The surface this nanobody covered was largely helical: a patch of leucines and alanines, edged by charged side chains and loops, on a CBS domain-containing protein from Rhodobacterales.

The target: MTIKSILARKSALVPVIEPTAPVEAALVHLEQDEISALIVSSDAERIEGILTAADIARGLHKYGADIVGLPVNRLMTRDVKTCEVSASIADVHKLMSEHRIRHVPVTRNGALSGLINILDVIQGRLDDSETDAKSLRDYVAGRA

The starting nanobody: EVQLVESGGGLVQAGGSLRLSCVASGIGANLLAAAWYRQPPGNERDWVATIIGDETFYADSVKGRFTVSRDNAKNTLYLQMNSLEPEDTATYYCWDVRRNIWGQGTLVTVSS

Computed backbone of the complex, before any changes:
Amino acid sequence: MTIKSILARKSALVPVIEPTAPVEAALVHLEQDEISALIVSSDAERIEGILTAADIARGLHKYGADIVGLPVNRLMTRDVKTCEVSASIADVHKLMSEHRIRHVPVTRNGALSGLINILDVIQGRLDDSETDAKSLRDYVAGRA
Amino acid sequence: EVQLVESGGGLVQAGGSLRLSCVASGIGANLLAAAWYRQPPGNERDWVATIIGDETFYADSVKGRFTVSRDNAKNTLYLQMNSLEPEDTATYYCWDVRRNIWGQGTLVTVSS
Repeated sequence: MTIKSILARKSALVPVIEPTAPVEAALVHLEQDEISALIVSSDAERIEGILTAADIARGLHKYGADIVGLPVNRLMTRDVKTCEVSASIADVHKLMSEHRIRHVPVTRNGALSGLINILDVIQGRLDDSETDAKSLRDYVAGRA
Repeated sequence: EVQLVESGGGLVQAGGSLRLSCVASGIGANLLAAAWYRQPPGNERDWVATIIGDETFYADSVKGRFTVSRDNAKNTLYLQMNSLEPEDTATYYCWDVRRNIWGQGTLVTVSS
């Protein structure tokens, strides 16, 4: 299974926020949209960073109450690991494990196309396992 | 207007436990992005724990001893504090992160 297939099953809206937007705006997105990460981008094509719950929690430690007025680019992770839509789910799972990350922005020909989280990856792995089991059952039944 | 009220503080012996509560009230009240801070006597307010959605985060000094949780039905944030030490003595504050609203604080005193 590829990342393209997983994205096709998700909302077409990519969770994007401007680098200069205040952290308060990011919190509104996280609360209202039930999302766990935002892609930081000025133009919705280039990935300038990612802002996660962990980034905000670290910011709360460092800045206290002052955090809500700070621009998101003060807190964002700049070293963003990405994958292309053609990537295999297994490769993305390995990338997440190696870097201890739960969110990977997805690109199509280098431009931002979506966001995959660890739950999407786990579900895709489970679906692959179910498909393989069904194919084996069908193969066994067909061999009579 | 959202209001936060902390409770559950008091005097406890070292090694003991306490559970703090923070009740959120008012229209639109929730604690989806909320935190516990503490202010030791004569010191600055220090971060203790954060909950954002279902994810929890802890200061190194309390990790393994303190647990933050939320009861959505009661609009209540909890801080379970175990293995308390005298350095945990502080006024503990609940903070609604998005709305930038603080509670009044509840004093915890840990005696030797």

The structures and outcomes here were all computed, with each predicted complex judged at its interface, and nothing was measured. Residues were numbered sequentially along each chain, without an antibody scheme. Each candidate was built on the baseline, the best design up to that point.

We began with I52P, which gave a far weaker predicted hit than the baseline. The binder's I52, in CDR2, had rested on target A53 and I56, and with proline there was no reliable pose. Proline restricts the backbone and lacks an amide hydrogen, so it may have distorted the loop.

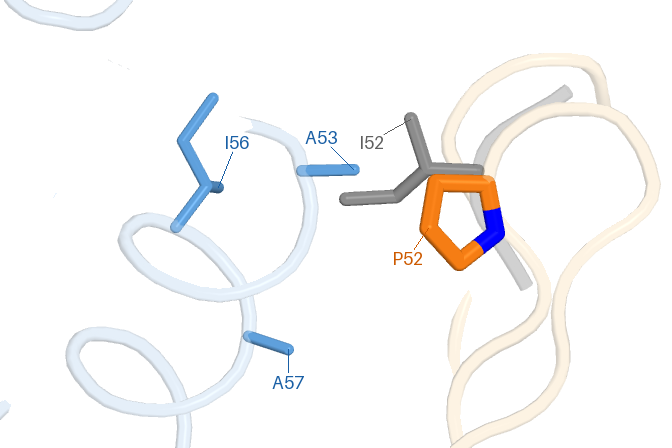
I52P laid onto the earlier pose near target A53, I56 and A57, with the old side chain gray, the new one orange and target residues blue. Throughout, dashed lines are the polar contacts of just the one model drawn; the text counts only contacts that most of the models share.

Predicted affinity after T50I and R98K together stood above the baseline's. In CDR2, isoleucine kept threonine's contact with target L60, offering that leucine a more hydrophobic partner. In CDR3, lysine preserved the salt bridge to target E31 but gave up arginine's packing against L27 and V28. Binder I52 also reached target L27 and L30. Neither substitution could take the credit alone, and both were carried forward.

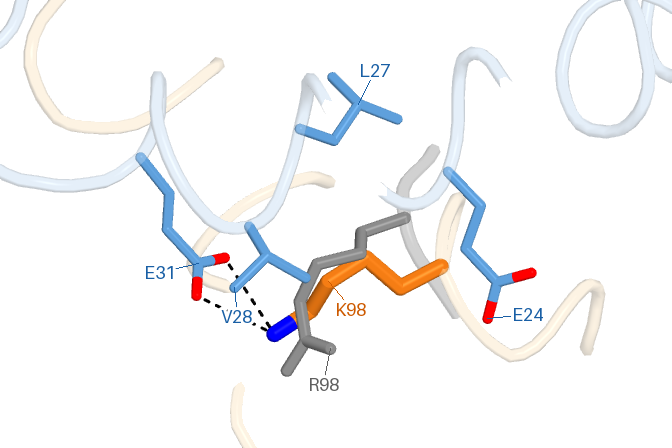
R98K beside target E24, L27, V28 and E31.

For the variant with I50T and V97L, modelled affinity held steady. Threonine still met target L60, and leucine in CDR3 lay against target L27 as valine had. Framework Y37 gained a hydrogen bond to the target's L60 backbone. The substitutions might have been neutral or might have offset each other, and neither was kept.

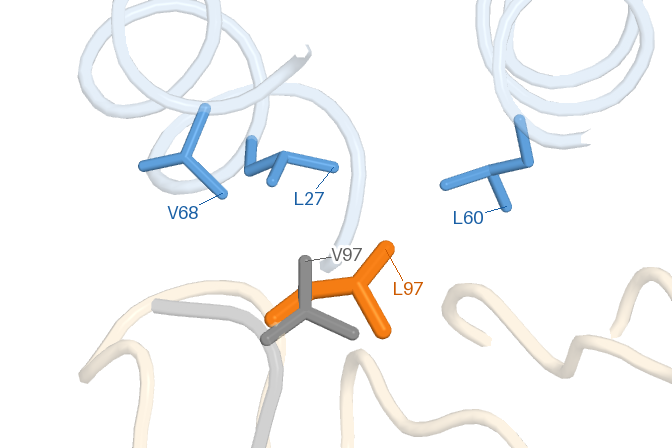
V97L among target L27, L60 and V68.

The binder with L32F was a stronger predicted hit. In CDR1, leucine had packed against target E31, whereas phenylalanine covered L30 as well, and that extra hydrophobic contact plausibly helped. Meanwhile, binder I52 let go of target L27 and L30, and binder D54 no longer sat close to the similarly charged target D33. This became the baseline.

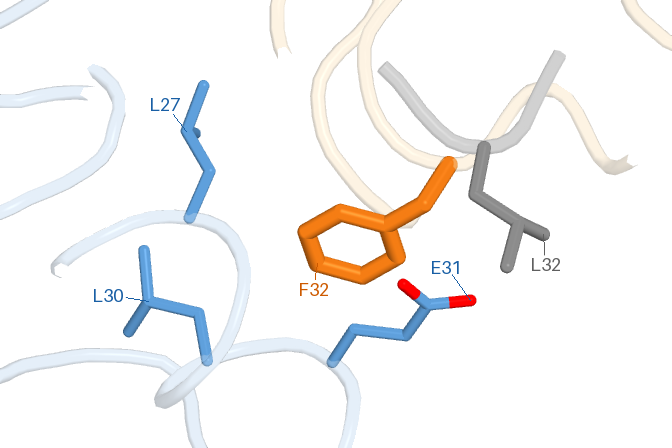
L32F next to target L27, L30 and E31.

Expected affinity after W95F rose above the baseline's. Tryptophan in CDR3 had touched target A65 and V68, while phenylalanine touched only A65. Around it, binder W47 gained a hydrogen bond to target H61 and binder I50 reached target A57, though some other contacts were lost. Perhaps the smaller ring let the surfaces settle together differently. F95 was carried forward.

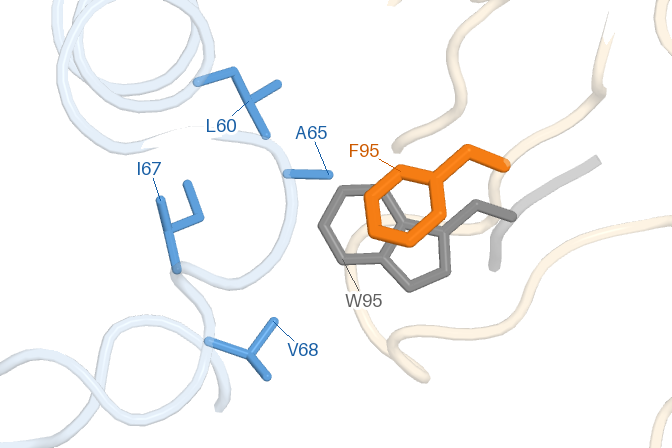
W95F with target L60, A65, I67 and V68.

For the variant combining F32W and I52R, computed affinity declined sharply. Binder F32 had covered target L30 and E31, and binder I52 had met A53 and I56, but this candidate could not be placed with confidence. A bulkier ring could have crowded the interface, or arginine could have brought charge into a hydrophobic spot. The pair could not tell us which.

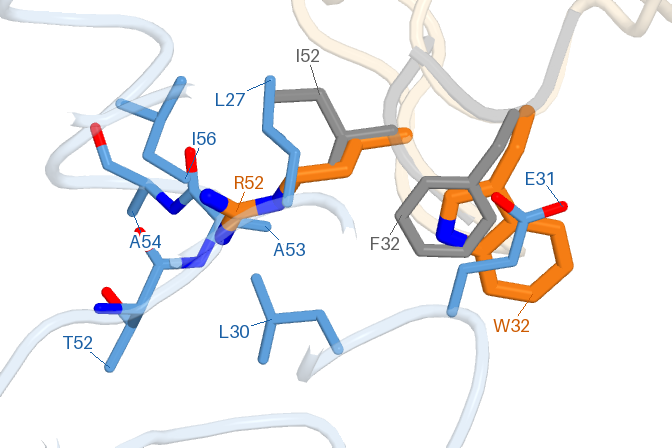
F32W and I52R laid onto the earlier pose, near target L30, E31, A53 and I56.

With K98G, the binder was a comparable predicted hit. Lysine had packed on target L27 and formed a salt bridge with E31, whereas glycine merely grazed the target. That bridge apparently contributed little overall, perhaps because water competes well for charges at an interface's edge. The baseline kept K98.

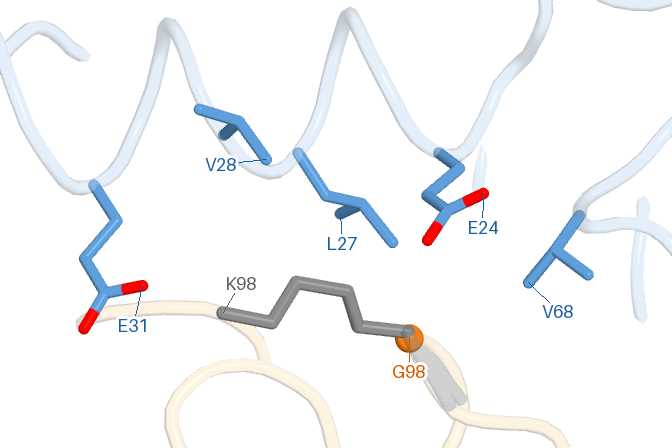
K98G near target E24, L27, V28, E31 and V68.

Modelled affinity after E55L fell far below the baseline's. This CDR2 glutamate had leaned on target A53 and paired with target R102. Leucine could not pair with the arginine and scarcely reached A53, and binder V97 lost target I67 as well. So here, unlike at binder position 98, the charge seemed to matter.

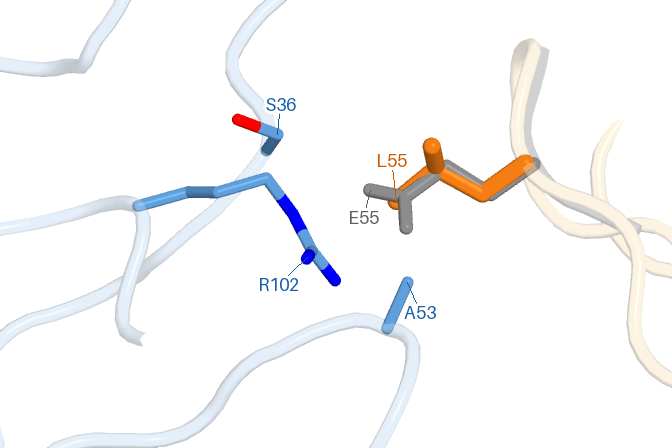
E55L beside target S36, A53 and R102.

For the I50V variant, predicted affinity was essentially unchanged. Valine, branched like isoleucine but a carbon smaller, still met target A57 and L60, which probably sufficed. Binder Y37 gained hydrogen bonds to the target backbone, while binder W47 lost its bond to H61. I50 stayed.

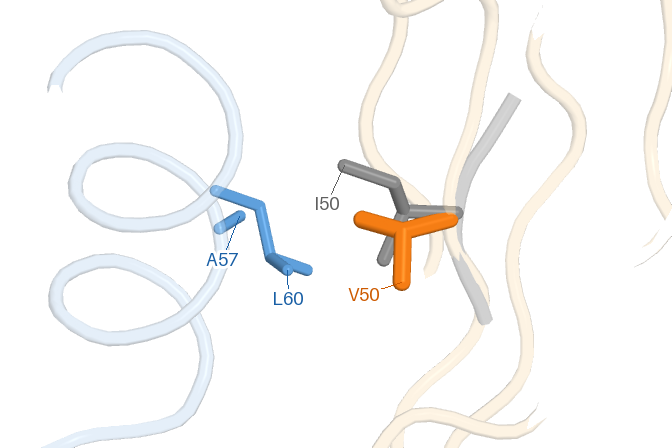
I50V against target A57 and L60.

The binder with K98R came out as a similar hit in the prediction. Arginine kept the bridge to target E31 and spread from L27 onto E24 and V28, to no clear benefit. K98 remained. In hindsight, this hinted that T50I had driven the earlier joint gain, although the background had since changed.

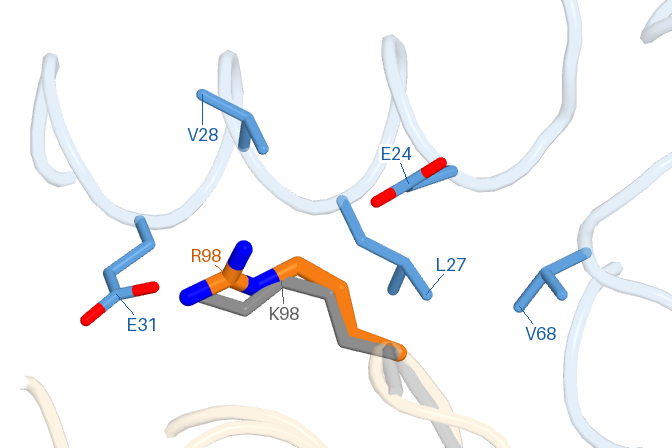
K98R with target E24, L27, V28 and E31.

Computed affinity after F57V stood far below the baseline's. The CDR2 phenylalanine had lain across target A53, A54 and A57. Valine lost A54, and binder A33 and Y37 lost packing elsewhere. Alanines leave a helix face fairly flat, and a small branched side chain probably covered it less well than a ring.

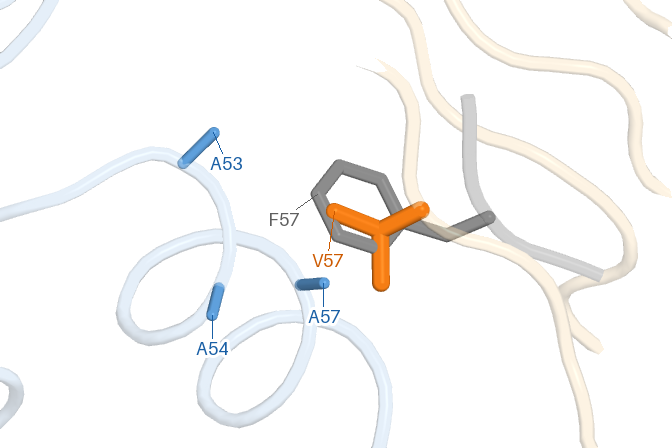
F57V over target A53, A54 and A57.

For the N30R variant, expected affinity held level. The CDR1 asparagine had only brushed target E31, and arginine formed a salt bridge with it. Once again, pairing with this glutamate appeared to be worth little, and the substitution was not adopted.

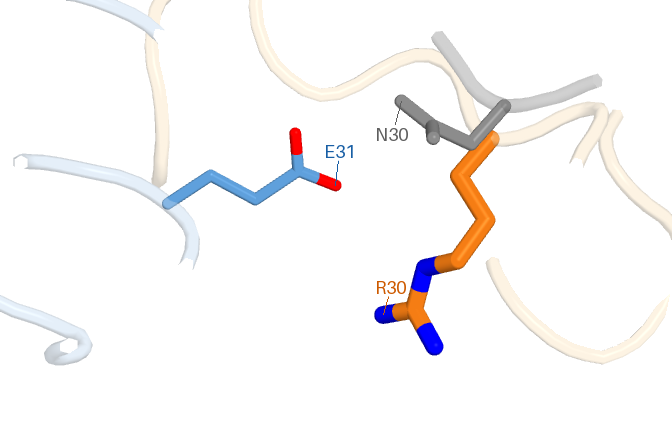
N30R beside target E31.

The binder with F57W was predicted to be a hit on a par with the baseline. Tryptophan covered target A53, A54 and A57 just as phenylalanine had. That fitted the idea that this patch suited an aromatic face, with no advantage in a larger one. F57 was retained.

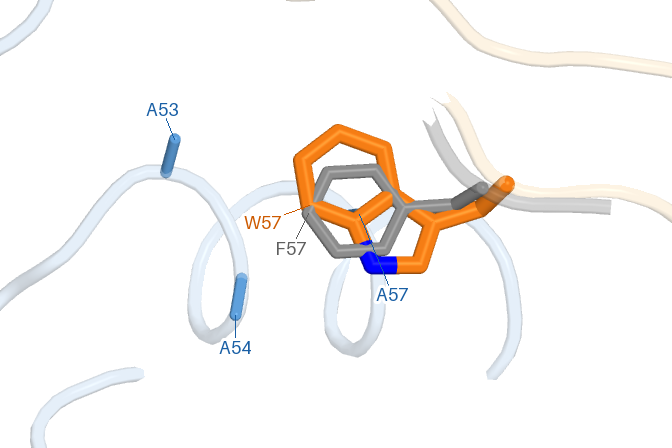
F57W over target A53, A54 and A57.

Predicted affinity after I52Y dropped far below the baseline's. Where isoleucine had fitted against target A53 and I56, tyrosine left no trustworthy pose, so there were no new contacts to interpret. Its ring may have been too large. Taken with proline, and less directly arginine, it suggested a site particular about shape.

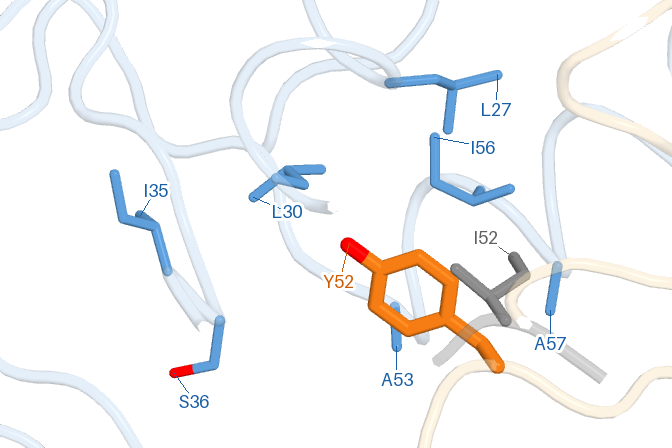
I52Y laid onto the earlier pose, near target L30, A53, I56 and A57.

For the variant with F32L and E55L, modelled affinity declined steeply. The pair removed the ring lying on target L30 and E31 along with the charge facing target R102, and no dependable pose emerged. E55L had been costly alone, and leucine at binder position 32 had earlier trailed phenylalanine, so both probably contributed.

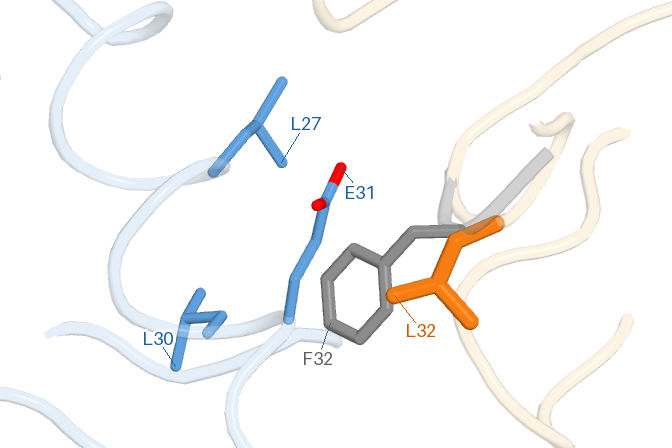
F32L beside target L27, L30 and E31.

The best design overall was therefore the one carrying L32F, T50I, W95F and R98K. It had a confidently modelled interface and was predicted to bind far better than the starting nanobody.

Its sequence: EVQLVESGGGLVQAGGSLRLSCVASGIGANLFAAAWYRQPPGNERDWVAIIIGDETFYADSVKGRFTVSRDNAKNTLYLQMNSLEPEDTATYYCFDVKRNIWGQGTLVTVSS

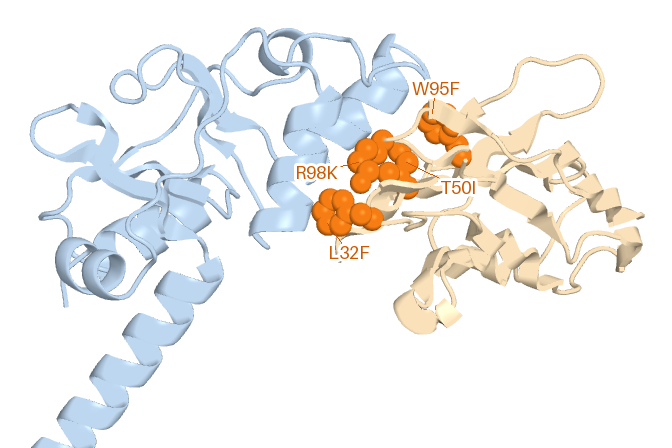
The whole final complex, with the target pale blue, the binder pale orange and side chains that differ from the start shown as orange spheres.

So what did this target want? The predictions favored well-fitted hydrophobic cover for its helices: phenylalanine at binder position 32 over target L30 and E31, isoleucine or valine at 50 against A57 and L60, isoleucine at 52 against A53 and I56, and phenylalanine or tryptophan at 57 across the alanines. At binder position 95, near target A65, they preferred phenylalanine to tryptophan.

Among the charges, they favored keeping binder E55 opposite target R102, while salt bridges from binder positions 30 and 98 to target E31 made little difference. The choices to avoid in the binder, by these predictions, were proline or tyrosine at 52, leucine at 55, valine at 57, and the combination of tryptophan at 32 with arginine at 52.